Interviewer: The target is a DUF2185 domain-containing protein from Bacteroidota, possibly just one domain of it: MNKKNFQEPLDTAVITTKYIVFGNSPILYVFHDEDGVWQFHGPEENINEDDAAIIRLDEMIKIDDSILSVSDLPVGWQAMRKDIYSDWRIVSPY

The starting minibinder is: MKRRYKFRLDDGIRVEIELIDSKDGTAYFRIKEIEHEGKKFYVDDEVSLDLSPSESSEEIWEEFIKLLEEKVDEILEKLR

The two are predicted to dock like this:
Amino acid sequence: MNKKNFQEPLDTAVITTKYIVFGNSPILYVFHDEDGVWQFHGPEENINEDDAAIIRLDEMIKIDDSILSVSDLPVGWQAMRKDIYSDWRIVSPY
Amino acid sequence: MKRRYKFRLDDGIRVEIELIDSKDGTAYFRIKEIEHEGKKFYVDDEVSLDLSPSESSEEIWEEFIKLLEEKVDEILEKLR
Repeated sequence: MNKKNFQEPLDTAVITTKYIVFGNSPILYVFHDEDGVWQFHGPEENINEDDAAIIRLDEMIKIDDSILSVSDLPVGWQAMRKDIYSDWRIVSPY
Repeated sequence: MKRRYKFRLDDGIRVEIELIDSKDGTAYFRIKEIEHEGKKFYVDDEVSLDLSPSESSEEIWEEFIKLLEEKVDEILEKLR
């Protein structure tokens, strides 16, 4: 928490899944996509149009504030972890 | 080229949007495609959603979908 924050304002729109927002899915994948949009996904594979949701960044942090530790991902990069007890693994698009 | 996001709405309507900008608690999207009853409509309509009044993730998503459904209904009425 103390050292890292998102550069974006807390009221920024982010993309996530209904499984995270309405279900109990953990956040396992964080993307800072090529358009500068933040995305947060759980363990679900083959996410499609029925699964996506849009919320505020501050609400995303309330769900799981461990995403702050990867708030400095460069545009185009992602972070992933096996479960909520594992360290984030940073993945370059290159 | 902006990434497009697809959502399923009521009545089997599917919509494809671009997130254009997010500023001062407002998100700006552009509706690019609507699919309804097996027909696709290619459009370019802008929509904005004020995210600031919402108090929870569920409320934010519900307001987004409500706004999107209202706008899509307006578009489809013009095309019929």

Designer: All structures and binding outcomes here come from computation, and none is a measurement.

Interviewer: The first trial changes the binder's leucine 51 to aspartate and isoleucine 60 to leucine. Leu51 rests against the target's Ala13 and Arg56, and Ile60 against its Ile55 and Arg56. What happens?

Designer: The pair is predicted to weaken binding, and no reliable complex emerges. Putting a charge into a nonpolar contact may be costly, but either mutation could be responsible.

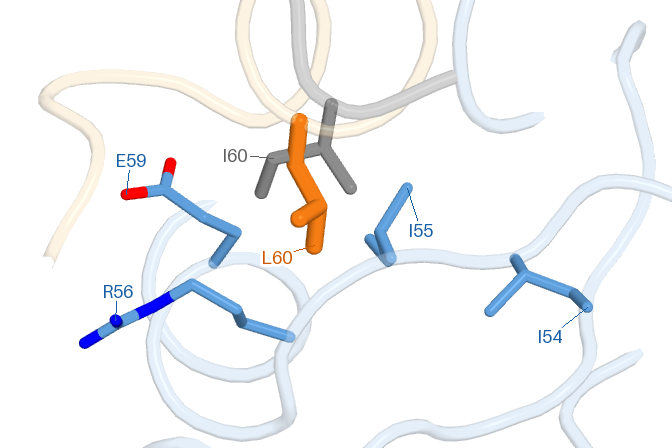
Isoleucine 60 to leucine near the target's Ile54, Ile55, Arg56 and Glu59, with the old side chain gray, the new one orange and target residues blue. The close-ups each come from a single predicted structure, whose polar contacts are dashed; the description keeps to bonds found in a majority of the models.

Interviewer: What about proline 53 to serine, at a loop position with no consistent target contact?

Designer: Predicted affinity is essentially unchanged. Ser53 makes a backbone hydrogen bond to the target's Arg56, while the binder's Ile60 loses the target's Ile55. The starting design remains the running best.

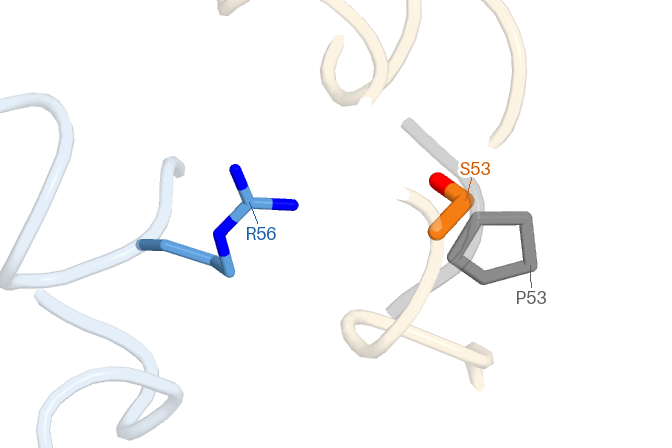
Proline 53 to serine beside the target's Arg56.

Interviewer: Next come leucine 19 to phenylalanine and phenylalanine 29 to tyrosine. These strand residues touch the target's Val37 and Ile54, respectively.

Designer: The design ranks worse, with no dependable binding arrangement. A larger ring and an added hydroxyl may fit these nonpolar contacts poorly, though their effects cannot be separated.

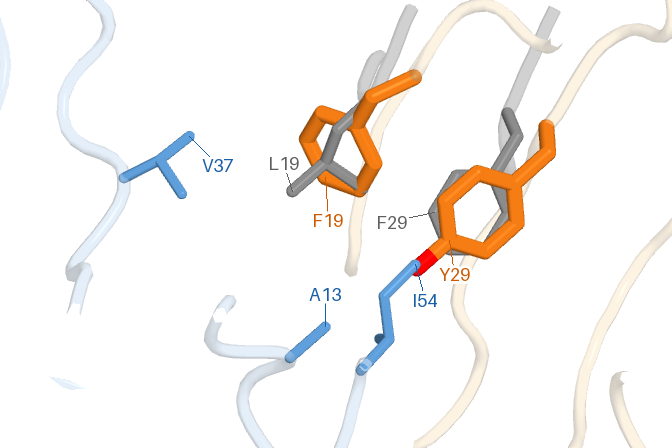
Leucine 19 to phenylalanine and phenylalanine 29 to tyrosine, with the target's Ala13, Val37 and Ile54.

Interviewer: And phenylalanine 7 to histidine? Phe7, on the first strand, lies against the target's Ala52 and Ile54.

Designer: It is predicted to bind worse, and its placement becomes uncertain. A smaller, polar ring probably covers that hydrophobic patch less well.

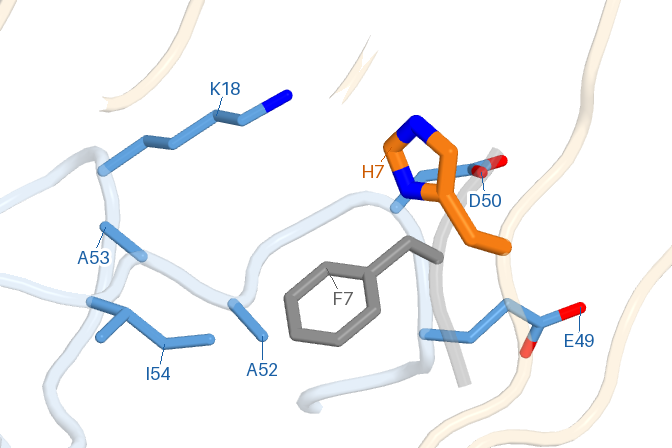
Phenylalanine 7 to histidine near the target's Ala52, Ala53 and Ile54.

Interviewer: Suppose we change phenylalanine 7 to methionine, along with arginine 8 to tryptophan. Arg8 forms a salt bridge with the target's Asp50.

Designer: That is inferior by the score, again without a trustworthy complex. Tryptophan cannot supply the salt bridge, and methionine lacks phenylalanine's broad, flat face. Either loss might matter.

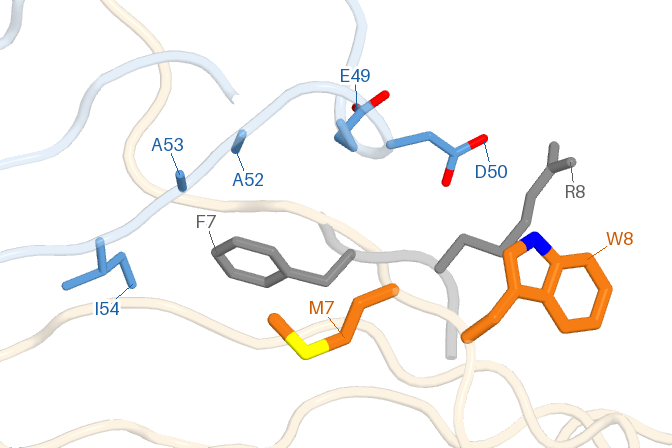
Phenylalanine 7 to methionine and arginine 8 to tryptophan, near the target's Glu49, Asp50, Ala52 and Ile54.

Interviewer: How about leucine 51 to methionine, glutamate 55 to aspartate and serine 56 to aspartate? Leu51 meets the target's Ala13 and Arg56, while the other two only graze its Glu59.

Designer: The ranking hardly moves, so none is kept. Met51 retains those contacts and adds the target's Ile55, suggesting that another nonpolar side chain is tolerated. Asp55 puts a negative charge near the target's Glu59, which could offset a gain.

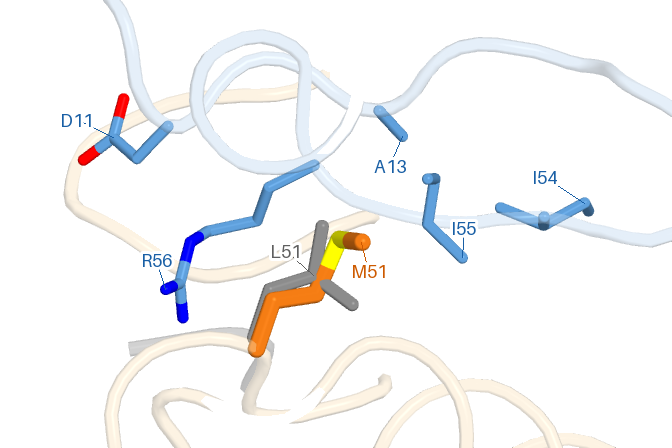
Leucine 51 to methionine among the target's Ala13, Ile55 and Arg56.

Interviewer: Now lysine 2 to tryptophan and glutamate 55 to valine. These loop residues scarcely reach the target's Asp35 and Glu59, respectively.

Designer: Predicted affinity increases, and this becomes the running best. Trp2 settles against the target's Ile15, Thr17, His41, Ile47, Asn48, Glu49 and Ala52, with a backbone hydrogen bond to its Gln39. Val55 makes one to the target's Arg56. Burying the large ring is the likeliest benefit, although removing a negative charge near the target's Glu59 may also help.

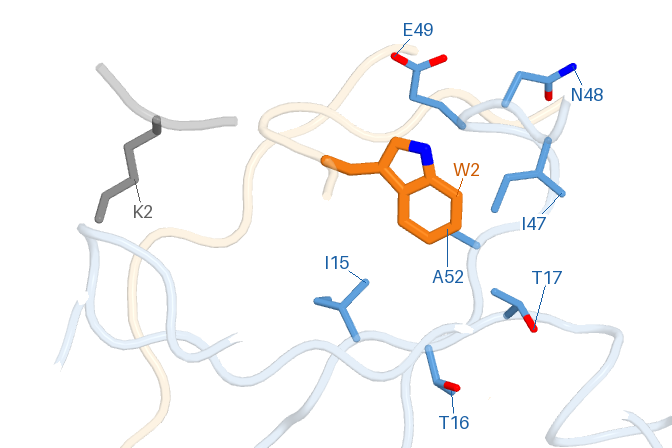
Lysine 2 to tryptophan near the target's Ile15, Thr17, Ile47 and Ala52, with the old binder overlaid on the new pose.

Interviewer: The binder's Met1 now touches the target's Phe31, Asp33 and Gln39. What does methionine 1 to phenylalanine do?

Designer: It ranks worse. The ring meets the same residues, but the binder's Lys6 loses its backbone hydrogen bond with the target's Asp50. Perhaps a rigid side chain here shifts the nearby strand.

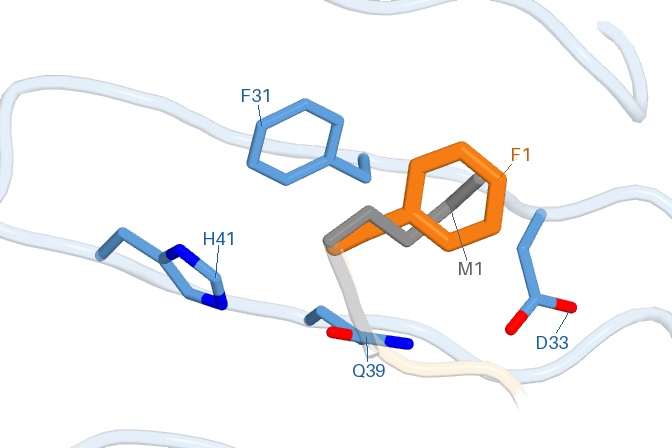
Methionine 1 to phenylalanine beside the target's Phe31, Asp33, Gln39 and His41.

Interviewer: What about methionine 1 to arginine, tyrosine 5 to leucine and proline 53 to serine? Met1 has those same neighbors, Tyr5 touches the target's Ile15 and Ala52, and Pro53 now has a backbone hydrogen bond to its Arg56.

Designer: Together they are predicted to strengthen binding, and all three enter the running best. Arg1 keeps methionine's contacts, reaches the target's His41 and forms a salt bridge with its Asp33. Leu5 adds the target's Ile54, while Ser53 has no lasting contact. The charge pair and added nonpolar packing are both plausible contributors.

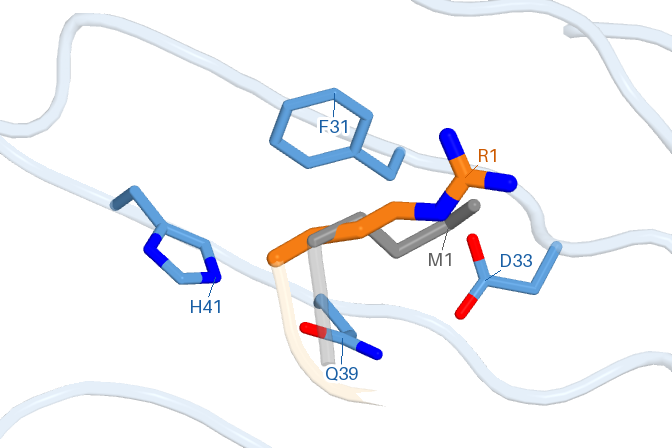
Methionine 1 to arginine with the target's Phe31, Asp33, Gln39 and His41.

Interviewer: Then tryptophan 61 to histidine. On the binder's helix, Trp61 spans the target's Lys18, Phe22, Ala52, Ala53 and Ile54.

Designer: This is superior by the score and becomes the running best. His61 retains only the target's Phe22. Elsewhere, the binder's Gly25 gains a backbone hydrogen bond to the target's Asp11, and the binder's Arg8 loses its salt bridge. The contacts don't readily explain the improvement.

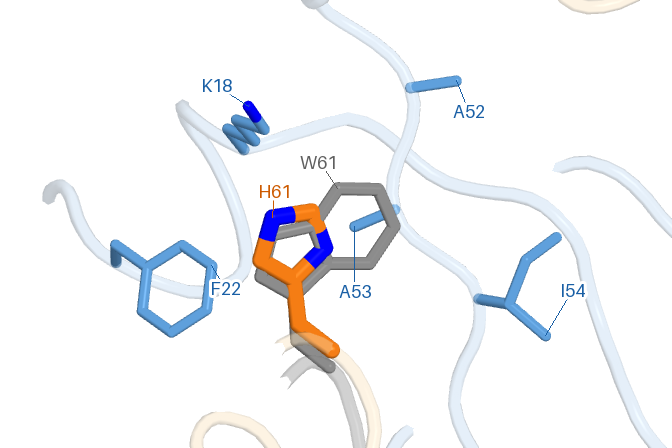
Tryptophan 61 to histidine near the target's Lys18, Phe22, Ala52 and Ile54.

Interviewer: Does tyrosine 28 to phenylalanine matter? That strand residue has no regular contact with the target.

Designer: Predicted binding stays about level, and the mutation is dropped. Phe28 makes no steady contact either, so the hydroxyl seems unimportant to the interface.

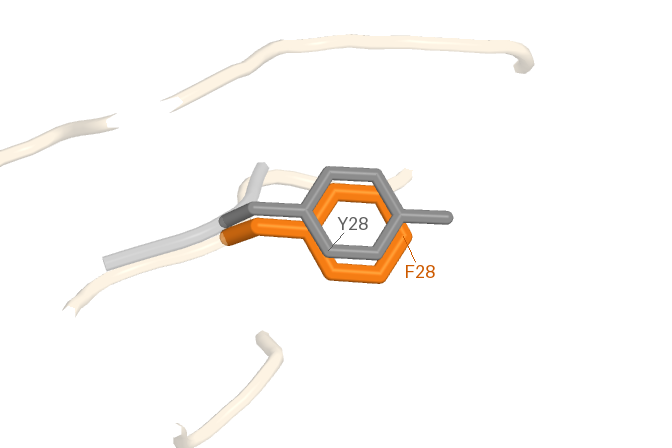
Tyrosine 28 to phenylalanine, with no target residue close enough to show.

Interviewer: Take lysine 6 to histidine, leucine 19 to isoleucine and isoleucine 60 to tyrosine. Lys6 touches the target's Glu49 and pairs backbones with its Asp50. Leu19 meets the target's Ile15 and Val37, and Ile60 its Ile55 and Arg56.

Designer: Predicted affinity decreases sharply. Ile19 keeps its partners and Tyr60 adds the target's Ile54, but the binder's Phe29 loses that residue. Backbone hydrogen bonds from binder positions 6 and 8 to the target's Asp50 also vanish. Crowding or disturbed strand pairing could be at fault.

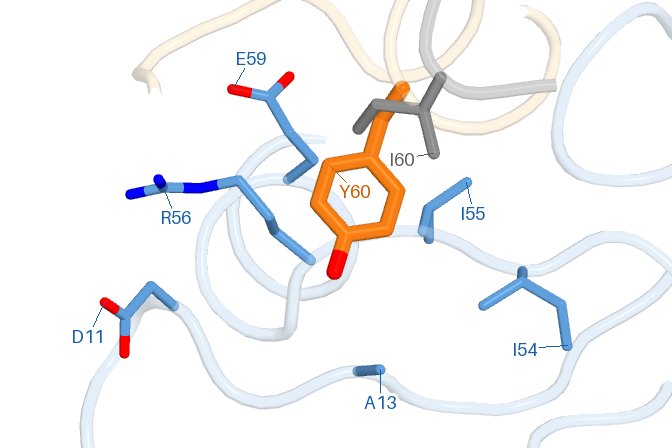
Isoleucine 60 to tyrosine near the target's Ile54, Ile55 and Arg56.

Interviewer: And glutamate 18 to glutamine, at a strand position that doesn't consistently touch the target?

Designer: It ranks about the same and isn't kept. Gln18 finds no stable partner, which probably explains why removing the charge matters so little.

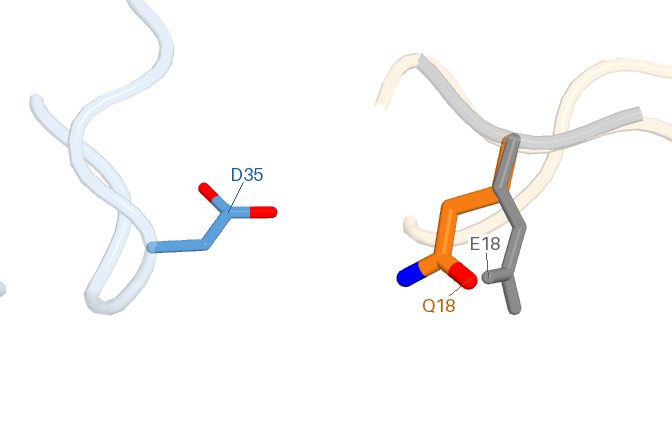
Glutamate 18 to glutamine, with the target's Asp35.

Interviewer: Next are glycine 25 to glutamine and glutamate 58 to phenylalanine. The Gly25 backbone hydrogen-bonds to the target's Asp11, and Glu58 leans on its Phe22.

Designer: The combination is predicted to bind worse. Gln25 touches and hydrogen-bonds to the target's Asp11, and Phe58 still meets its Phe22, so the contacts offer no clear cause. The loop may need glycine's backbone freedom.

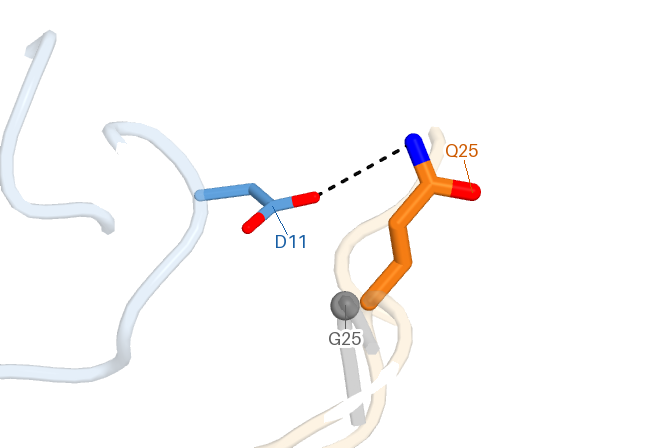
Glycine 25 to glutamine beside the target's Asp11.

Interviewer: What of valine 55 to lysine with glutamate 62 to glutamine? Val55 now just brushes the target's Arg56 and Glu59, and Glu62, on the helix, has no steady contact.

Designer: The design ranks better, and both join the running best. Lys55 and the binder's Ser52 gain backbone hydrogen bonds to the target's Arg56, while the binder's Ser54 loses one. Gln62 still has no partner. Both mutations make the binder more positive, which may suit this acidic target, though neither forms a salt bridge.

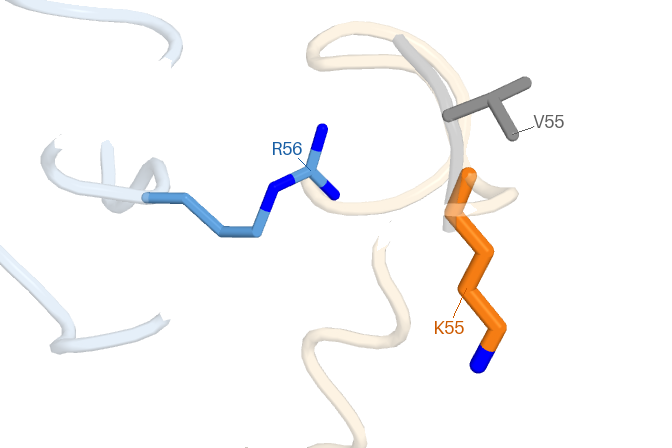
Valine 55 to lysine beside the target's Arg56.

Interviewer: Consider tryptophan 2 to alanine and phenylalanine 29 to histidine. Trp2 sits among the target's Ile15, Thr17, His41, Ile47, Asp51 and Ala52, and Phe29 against its Ile54.

Designer: They are predicted to weaken binding greatly. Ala2 keeps only the backbone hydrogen bond to the target's Gln39, and the binder's Arg1 loses the target's Phe31 and Asp33. His29 still touches the target's Ile54. This fits Trp2 acting as an anchor, although a more polar ring at position 29 may share the blame.

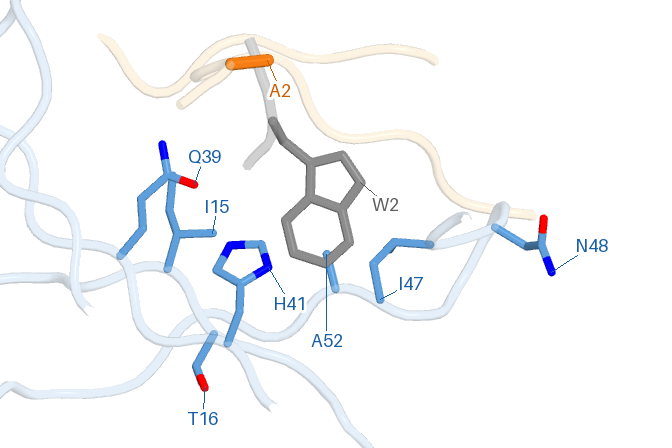
Tryptophan 2 to alanine near the target's Ile15, Gln39, His41, Ile47 and Ala52.

Interviewer: How about leucine 5 to isoleucine, serine 57 to tryptophan and glutamate 58 to tyrosine? Leu5 touches the target's Ile15 and Ile54. The two helix residues only skim the area around its Phe22.

Designer: The result is inferior by the score. Trp57 spreads over the target's Lys18, Val21, Phe22, Ala53 and Ile55, while Tyr58 adds little and Ile5 trades the target's Ile54 for its Ala52. The binder's His61 loses the target's Phe22, and its Lys55 loses the hydrogen bond to the target's Arg56. The new bulk may displace existing contacts.

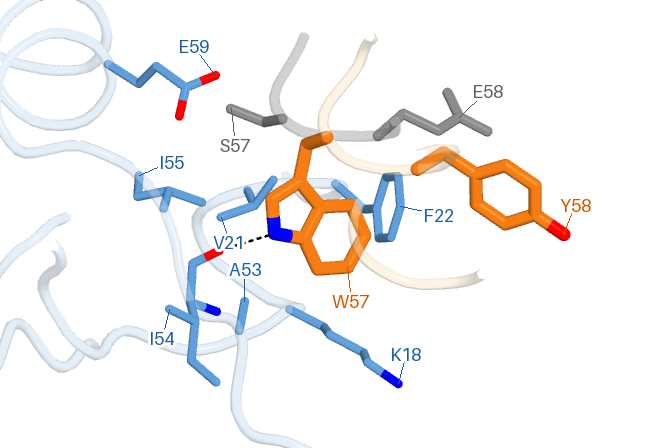
Serine 57 to tryptophan and glutamate 58 to tyrosine, near the target's Lys18, Val21, Phe22 and Ile55.

Interviewer: Which design comes out best overall?

Designer: The one carrying Arg1, Trp2, Leu5, Ser53, Lys55, His61 and Gln62. It ranks far better than the start and has a confidently predicted interface: RWRRLKFRLDDGIRVEIELIDSKDGTAYFRIKEIEHEGKKFYVDDEVSLDLSSSKSSEEIHQEFIKLLEEKVDEILEKLR

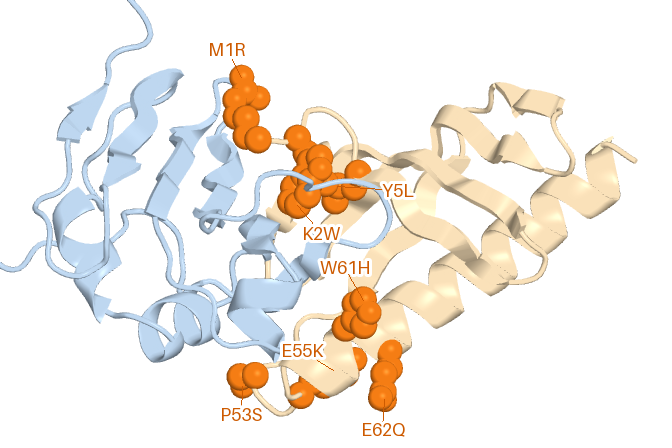
The final complex, with the target pale blue, the binder pale orange and side chains that differ from the start as orange spheres.

Interviewer: So what does this target want from a binder?

Designer: The predictions favor a large aromatic at binder position 2, lying among the target's Ile15, His41, Ile47 and Ala52. They favor nonpolar side chains, Leu5, Phe7, Leu19, Phe29 and Phe64, over the target's Ile15, Val37, Ala52 and Ile54, with Leu51 and Ile60 beside its Arg56.

Around that core, the best design sets Arg1 against the target's Asp33, and Arg8 and Arg14 against its acidic Glu49 and Asp50 loop. Backbone hydrogen bonds tie binder positions 6 and 8 to the target's Asp50, Gly25 to its Asp11, and positions 51, 52 and 55 to its Arg56.

The predictions disfavor histidine at binder position 7, phenylalanine at position 1 and, less certainly, polar replacements at 29 and 51. They also argue against adding bulk to the helix near the target's Phe22: histidine outranks tryptophan at position 61, and designs with new aromatics at 57, 58 or 60 rank worse, though always alongside other mutations.